# Notebook: an antibody Fv against a PKD domain-containing protein from Bacteroidota

Target, PKD domain-containing protein: MKATSVLFVAFLFFAASCGKTPFPCFIVSEKEDSIPVNKMVYFNAICSDNAKEYFWAFPNDSVAYEEYVGYIFRDTGNAEVSLMVGNGNKTQRMVKHLHVVQ

Starting design, antibody Fv: VH: QVHLVQSGAEVKEPGSSVTVSCKASGGSSWDHIISWVRQAPGQGLEWMGGIYPLDGYATSAQRFQGRVTFTADESTTTVYMDLSSLRSDDTAVYYCAREKEFGEDEPLGPVSYYFDSWGQGTLVTVSS VL: EIVMTQSPATLSLSSGERATLSCRASRSVGSNLAWYQQKPGQAPRLLIYDASNRATGFSARFAGSGSGTEFTLTISSLQSEDSAIYYCQQTHERKQLTFGQGTKVEIK

A model of the two together, with the target as the first chain:
């Protein structure tokens, strides 16, 4: 059954589709050492490479999945924001340390 | 409000390069992407690419890759577009424009962006 | 690349008439669609964002609608100052932004 073997191989190739290793990158709409408290701050992952999926982690267990999101910091001091990007197979993560001020 | 002020008109020979500057004044635009859009005489708008000045991230439209470079100088709050290997069909008005976020007021909601501020335009004429 | 196609190329109408401008995307752009107005000798000006939201400084005579692949800009009562070229733009493909070719609106 030659046709069955060809279809099986073709199906495996589609299932194993992968791109290059994703590279996380994001832009913050405010200076990272002077993030205003109680103001919307925007986070843009446009500079990421080979990314199909996005996962943000903000303070207070806040998460988001869009490429471009806003967040409001409610406490001054140091804060961490992480971005994980994925291509369906591989994921990579980065973290920025921000300083939130009055 | 933010004002984008561009350098003056240029006349260039084929095969040369041009650099157009775009200075931000009258507010904070340094935390936003500055894009470049050109318009040949009597023609439509063509996006060329852009730069995020704070970290130097730049992207270009595929048709300009290899010919266009974007740079930024924080000390003068100025971005630059350099277009090389000029041809007569590069004759156009070149605009810089600021990308501004538009979206929901709620945190974590979807955000989009559009060009809310434009420079006055810079005519580049390529002649033999 | 998402191709944006506008129609008609030129719209000649009398003052007070309703103008209807169409913009079609080759693939869905959701609501990531803007309209810009460009008057002779001037830079473009943001008119509509997110398909239907009017930018500050434009009369309620301007209305945008549509989603996905088909979008419309309507000017309900055409005034002489509305004579311009109107461009649609998609931002769904964020690393390859594209404009429609424009619709020129003119007063007879």

Every structure and every binding outcome here is computed by a prediction model; none is measured in an experiment. The prefixes H: and L: mark the binder's heavy and light chains, each numbered sequentially, and residues without a prefix belong to the target.

## Trial 1: H:Y52H and H:D55F

Both replacements fall in CDR-H2. In the parent, here the starting design, H:Tyr52 lies against the target's Ile27, and its side chain hydrogen-bonds to the backbone of Val28. H:Asp55 only grazes Ile27.

The double replacement is predicted to bind more weakly, so the parent stays. Neither H:His52 nor H:Phe55 is placed with confidence in the model. Histidine offers less hydrophobic surface than tyrosine, which may cost something against Ile27, but the two changes come together and the loss can't be assigned to either.

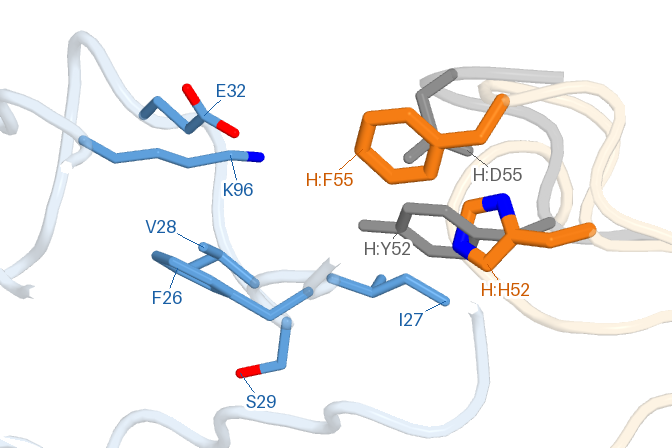
H:Y52H and H:D55F near the target's Ile27, Val28 and Glu32, with the old side chains gray, the new ones orange and the target's residues blue. Only one of the repeated predictions is pictured each time, with dashes for its possible hydrogen bonds; the text counts only contacts that most of the models share.

## Trial 2: H:I33N

H:Ile33, in CDR-H1, makes only slight contact with the target's Ile27, Asn44 and Ile46. The replacement puts a polar amide where a hydrophobic side chain was.

This design is predicted to bind more tightly than the parent and becomes the new parent. H:Asn33 itself keeps no lasting contact with the target. The differences appear in its neighbors: H:Tyr52 now hydrogen-bonds to Asn44 and reaches Ile46, giving up its bond to the backbone of Val28, while H:Leu54 settles against Glu30. The gain therefore probably comes through these CDR-H2 residues rather than from any grip by the asparagine.

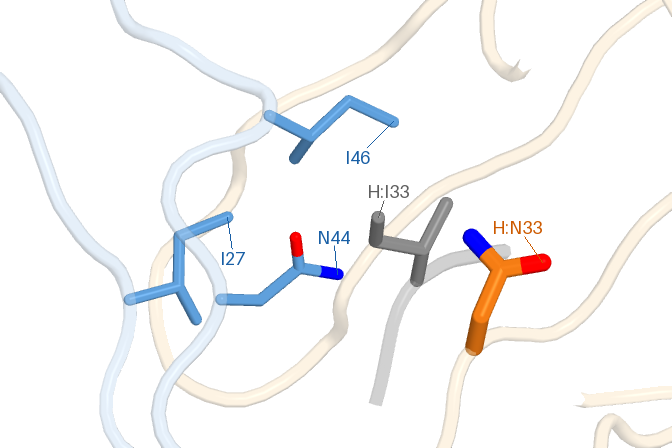
H:I33N beside the target's Ile27, Asn44 and Ile46.

## Trial 3: H:D55S

Position 55 in CDR-H2 comes up again, this time alone. In the current parent H:Asp55 rests against the target's Ile27, and the replacement is a small, uncharged serine.

The model favors the change: H:D55S is predicted to bind more tightly, and it is carried forward. H:Ser55 still rests against Ile27, so the contact partner is the same. A likely reason is that the negative charge is gone from beside a hydrophobic residue.

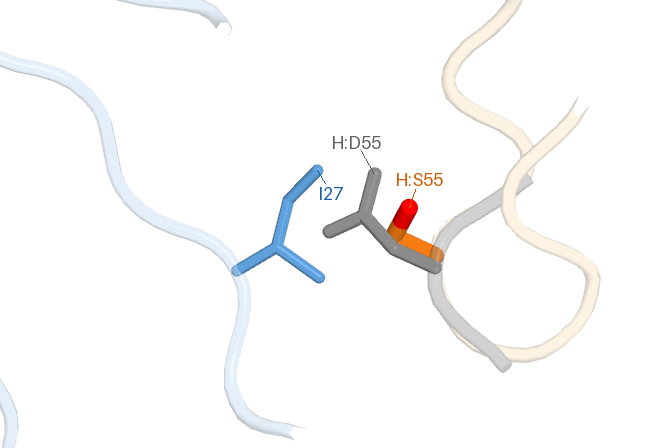
H:D55S against the target's Ile27.

## Trial 4: H:V111G

H:Val111 sits in CDR-H3, with its side chain against the target's Tyr42, Tyr68 and Val69. Glycine removes that side chain altogether.

The result is predicted to bind much more weakly, and the parent is kept. H:Gly111 only brushes Asn44, and the binder as a whole settles differently on the target. H:Tyr57 leaves Ile27, and H:Glu101 loses both its contact with Tyr42 and its hydrogen bond to Tyr68; H:Pro110 gains contact with Tyr68. The plain inference is that valine supplies hydrophobic surface here that glycine can't.

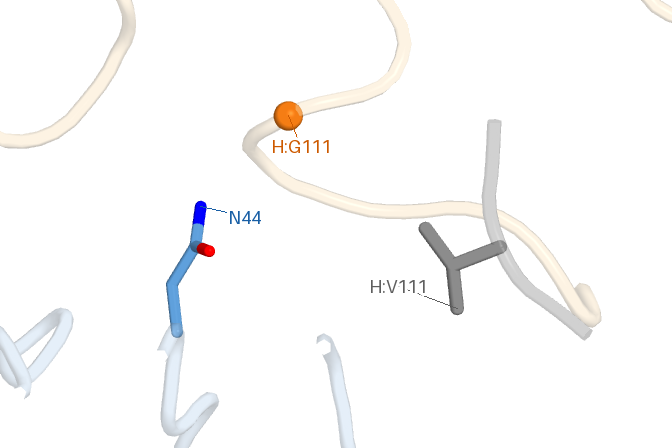
H:V111G near the target's Asn44, with the old binder laid onto the new pose.

## Trial 5: H:Y57R

H:Tyr57, in CDR-H2, covers the target's Ile27, Ile46 and Cys47. The replacement exchanges an aromatic ring for a long, positively charged side chain.

H:Y57R is predicted to bind much more weakly than the parent, which stays in place. The model can't settle on a position for H:Arg57. A charged group probably suits this largely hydrophobic patch poorly.

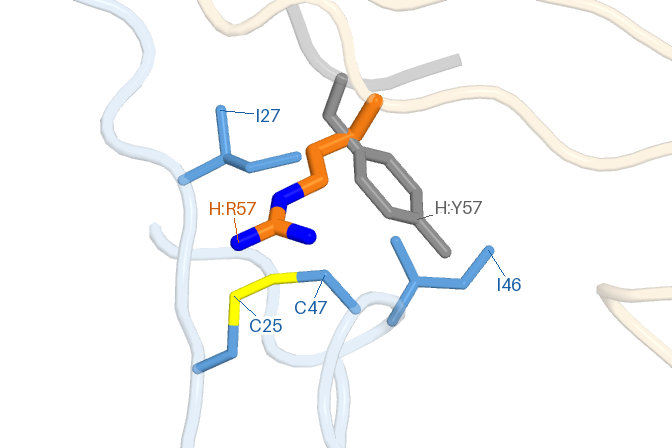
H:Y57R near the target's Ile27, Ile46 and Cys47.

## Trial 6: H:E101D and H:P110E

Both positions are in CDR-H3. H:Glu101 lies against the target's Tyr42 and Tyr68 and hydrogen-bonds to Tyr68. H:Pro110 touches Glu66 only lightly.

Together the replacements are predicted to bind more weakly, and the parent is unchanged. The shorter H:Asp101 keeps just a faint contact with Tyr42, while H:Glu110 now sits against Glu66. Nearby, H:Glu99 picks up a hydrogen bond to Tyr68 and the backbone of H:Phe102 one to Tyr42, but H:Leu108 loses Ser62 and L:Arg94 loses Ile46. Placing one negative charge against another at Glu66 may contribute, though the trial doesn't separate it from the change at position 101.

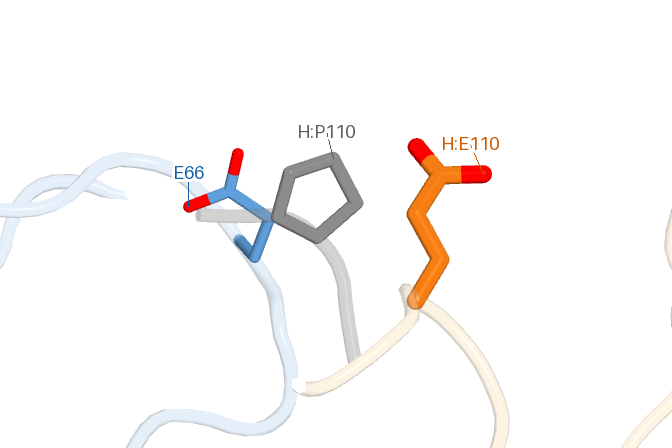
H:P110E beside the target's Glu66, with the old binder laid onto the new pose.

## Trial 7: H:S55L

The serine gained at position 55 is now replaced by a larger, hydrophobic leucine. H:Ser55 touches the target's Ile27.

The leucine version is predicted to bind more weakly, so H:Ser55 remains. H:Leu55 keeps Ile27 and adds Cys47, which on paper looks like an improvement. The contacts don't explain the loss.

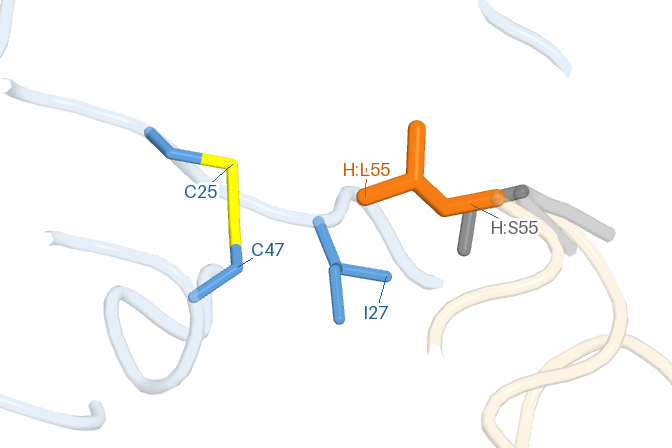
H:S55L near the target's Ile27 and Cys47.

## Trial 8: H:Y52F and L:R94Q

One replacement is in CDR-H2 and the other in CDR-L3. H:Tyr52 lies against the target's Ile27 and Ile46 and hydrogen-bonds to Asn44. L:Arg94 touches Ile46 and Glu67 and forms a salt bridge with Glu67.

The pair is predicted to bind more tightly and becomes the new parent. H:Phe52 holds on to Ile27 and Ile46 but, lacking the hydroxyl, not the bond to Asn44. L:Gln94 hydrogen-bonds to both Asn44 and Glu67 and still lies against Ile46. The glutamine may thus make up for what the phenylalanine gives away, but neither change is tested alone.

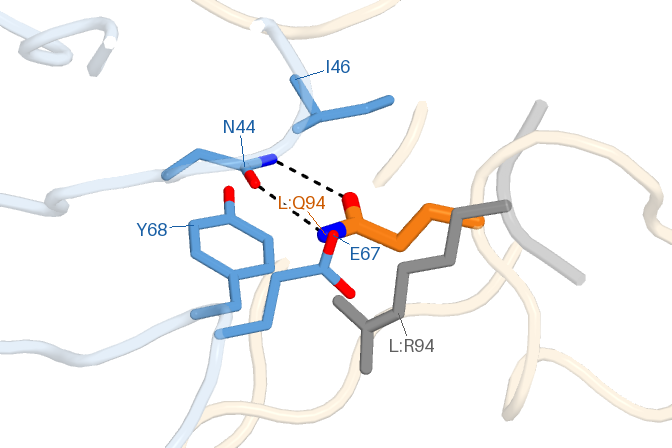
L:R94Q near the target's Asn44, Ile46, Glu67 and Tyr68.

## Trial 9: H:S55Y

Position 55 returns with an aromatic side chain. The parent's H:Ser55 again touches only the target's Ile27.

This replacement is predicted to bind more weakly, and the serine is retained. Yet H:Tyr55 gains contacts: it lies against Ile27 and Val28, and it hydrogen-bonds to the backbone of Val28 and to Glu32. Nothing in that list accounts for the result. It does show that more contacts needn't mean tighter predicted binding.

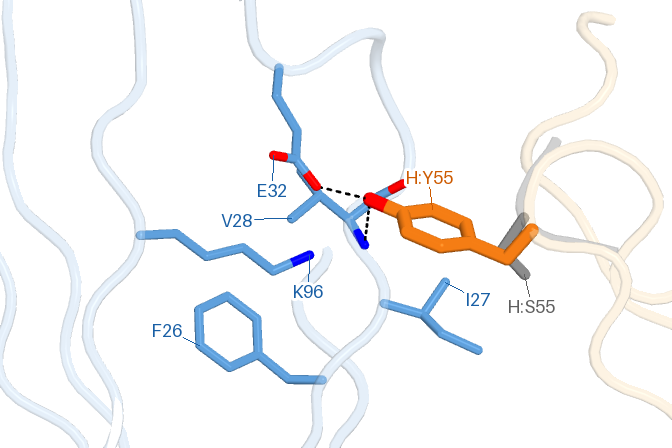
H:S55Y near the target's Ile27, Val28 and Glu32.

## Trial 10: H:T59D and H:Y113R

H:Thr59, in CDR-H2, lightly touches the target's Ile46. H:Tyr113, in CDR-H3, lies against Tyr68. Both replacements bring in a charge, one negative and one positive.

The design is predicted to bind much more weakly, and the parent holds. H:Asp59 has no lasting contact, and H:Arg113 leaves Tyr68 for a faint touch on Ile46. H:Glu101 also loses its contacts with Tyr42 and Tyr68, including its hydrogen bond. Loss of the aromatic surface against Tyr68 is a plausible part of the cause, but the two replacements are not separated.

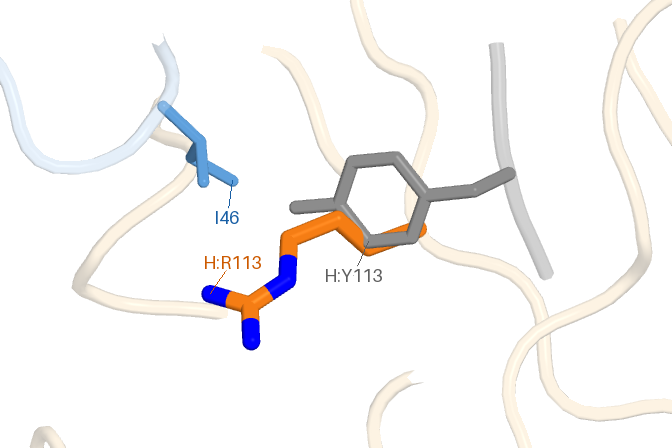
H:Y113R near the target's Ile46, with the old binder laid onto the new pose.

## Trial 11: H:E99M and H:G103D

Both replacements are in CDR-H3. H:Glu99 just reaches the target's Tyr68, and H:Gly103 has no lasting contact.

This design is predicted to bind about as tightly as the parent, which is kept. H:Met99 now lies against Tyr42 and Tyr68, while H:Asp103 still touches nothing for long. H:Phe102 gains Tyr42, through both side-chain contact and a backbone hydrogen bond, and the backbone of H:Ser28 bonds to Lys39. Against that, H:Tyr57 loses Ile27, and H:Glu101 loses Tyr42 and its bond to Tyr68. Gains and losses may roughly cancel.

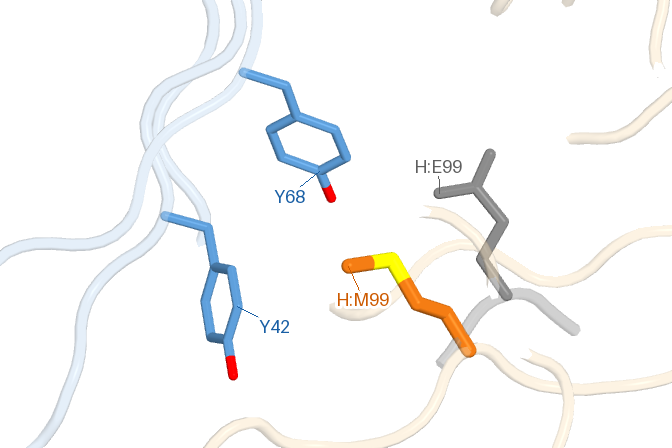
H:E99M beside the target's Tyr42 and Tyr68.

## Trial 12: L:K95Q

L:Lys95, in CDR-L3, lies against the target's Ile46 and hydrogen-bonds to its backbone. Glutamine is also polar but carries no charge.

The replacement is predicted to bind more weakly, so L:Lys95 stays. L:Gln95 makes the same two contacts, so the position itself offers no explanation. The differences lie in CDR-H3: H:Glu101 loses Tyr42 and Tyr68, while H:Phe102 gains Tyr42 and H:Glu99 moves against Tyr68. The missing positive charge may matter, but these contacts don't show how.

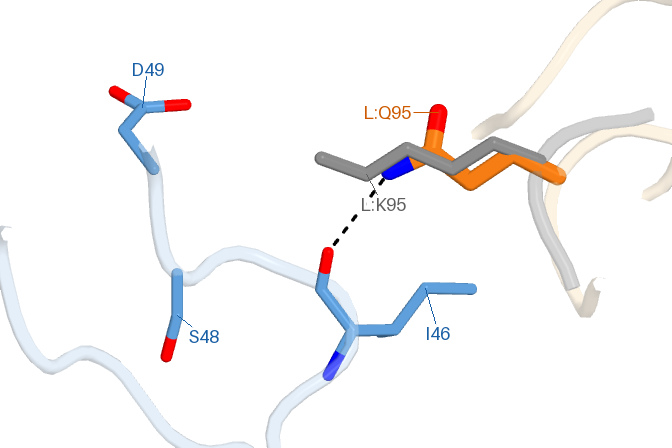
L:K95Q near the target's Ile46, Ser48 and Asp49.

## Trial 13: H:E99M and H:D105N

H:E99M returns with a different partner, also in CDR-H3. H:Glu99 again has only a slight contact with the target's Tyr68, and H:Asp105 has none that lasts.

The combination is predicted to bind more tightly and becomes the new parent. H:Met99 holds no lasting contact this time, and H:Asn105 only skims Met40. The gains are next door: H:Glu106 lies against Ile72 and forms a salt bridge with Arg74, and H:Leu108 reaches Val69. Removing two negative charges from the loop may help, but the trial doesn't say which replacement matters.

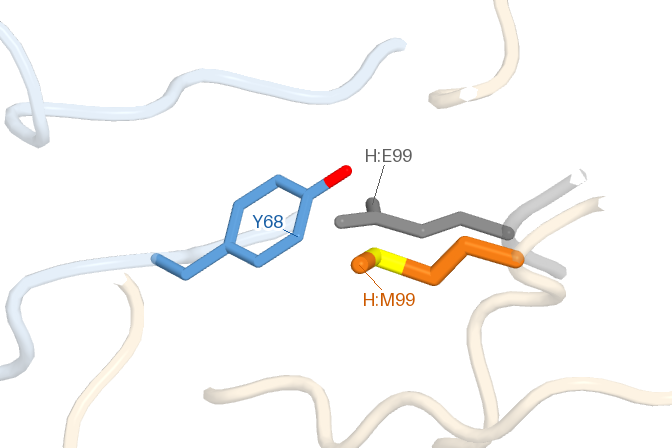
H:E99M near the target's Tyr68.

## Trial 14: H:Y57V and H:G109S

H:Tyr57 lies against the target's Ile27, Ile46 and Cys47. H:Gly109, in CDR-H3, pairs backbone to backbone with Gly70.

The result is predicted to bind about as tightly as the parent, and the parent is kept. H:Val57 retains Ile27 and Cys47 but not Ile46. H:Ser109 lightly touches Tyr68, Val69 and Gly70, and H:Leu108 takes over the backbone pairing with Gly70. H:Pro107 now rests on Ile72 but loses its backbone bond there, L:Gln94 gains contact with Glu67, and H:Glu106 loses both Ile72 and Arg74. Valine, uncharged and hydrophobic, plausibly suits the patch under position 57, though its partner could be masking a cost.

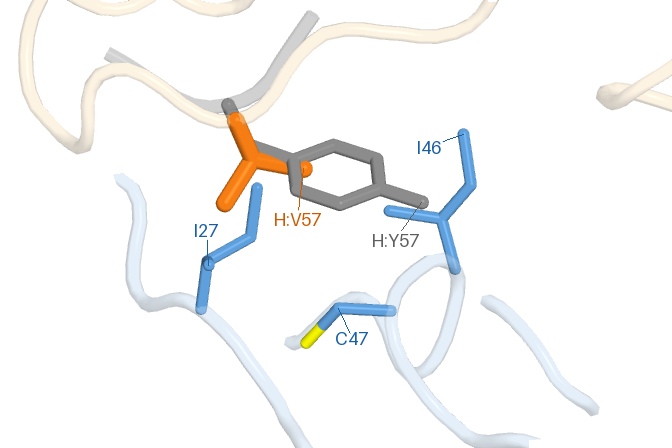
H:Y57V near the target's Ile27, Ile46 and Cys47.

## Trial 15: H:Y113I

Position 113 is now changed alone. H:Tyr113 lies against the target's Tyr68, and isoleucine is hydrophobic but smaller and not aromatic.

H:Y113I is predicted to bind more weakly, and the parent remains. H:Ile113 still rests against Tyr68, so the contact survives in kind. The loss of the aromatic ring is the likeliest reason.

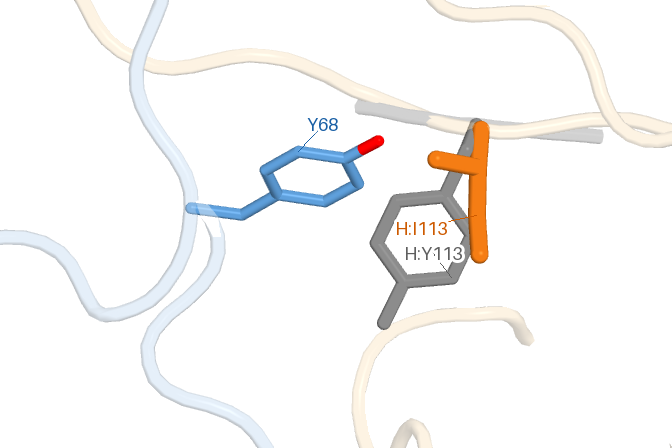
H:Y113I against the target's Tyr68.

## The best design

The best design is the one from trial 13. It carries H:I33N, H:D55S, H:Y52F, L:R94Q, H:E99M and H:D105N, and is predicted to bind much more tightly than the starting design.

Final design, antibody Fv: VH: QVHLVQSGAEVKEPGSSVTVSCKASGGSSWDHNISWVRQAPGQGLEWMGGIFPLSGYATSAQRFQGRVTFTADESTTTVYMDLSSLRSDDTAVYYCARMKEFGENEPLGPVSYYFDSWGQGTLVTVSS VL: EIVMTQSPATLSLSSGERATLSCRASRSVGSNLAWYQQKPGQAPRLLIYDASNRATGFSARFAGSGSGTEFTLTISSLQSEDSAIYYCQQTHEQKQLTFGQGTKVEIK

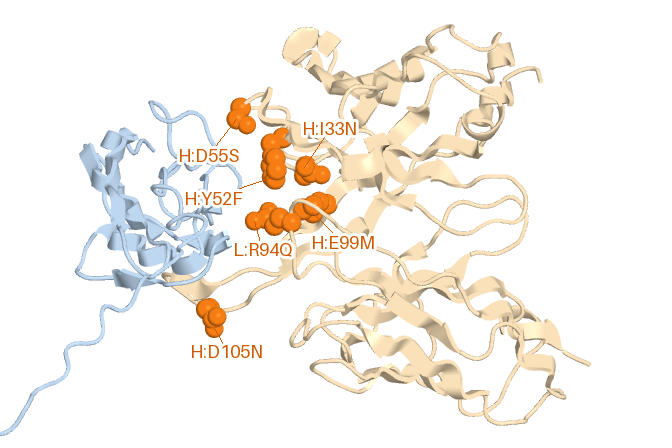
The whole final complex, with the target pale blue, the binder pale orange and the side chains that differ from the start shown as orange spheres.

## What this target wants from a binder

The predictions favor a hydrophobic CDR-H3 core. H:Val111, against Tyr42, Tyr68 and Val69, needs a real side chain, since glycine there is costly. H:Tyr113 is best left aromatic against Tyr68: isoleucine alone weakens predicted binding, and arginine does so heavily, though alongside another change. H:Leu108, never replaced here, fills the space among Phe58, Ala64, Val69 and Tyr71.

In CDR-H2, position 57 faces Ile27, Ile46 and Cys47 and wants an uncharged, hydrophobic side chain. Arginine fails there in the model, while valine is tolerated in company with H:G109S. Position 52 lies against Ile27 and Ile46, where phenylalanine does well, though only tested with L:R94Q. Position 55 favors small and uncharged: serine is predicted to beat aspartate, leucine and tyrosine, even when the larger side chains touch more.

Polar groups earn their place around the edges. L:Lys95 is worth keeping over glutamine, and L:Gln94 bonds to Asn44 and Glu67. H:Glu74 and H:Glu106 pair with Lys31 and Arg74 in the final model, so negative charge suits those spots. It looks less welcome beside Glu66, although H:P110E was tested only with H:E101D. The safest course, on these predictions, is to keep the hydrophobic and aromatic contacts intact, match charges to their opposites, and not judge a replacement by its number of contacts alone.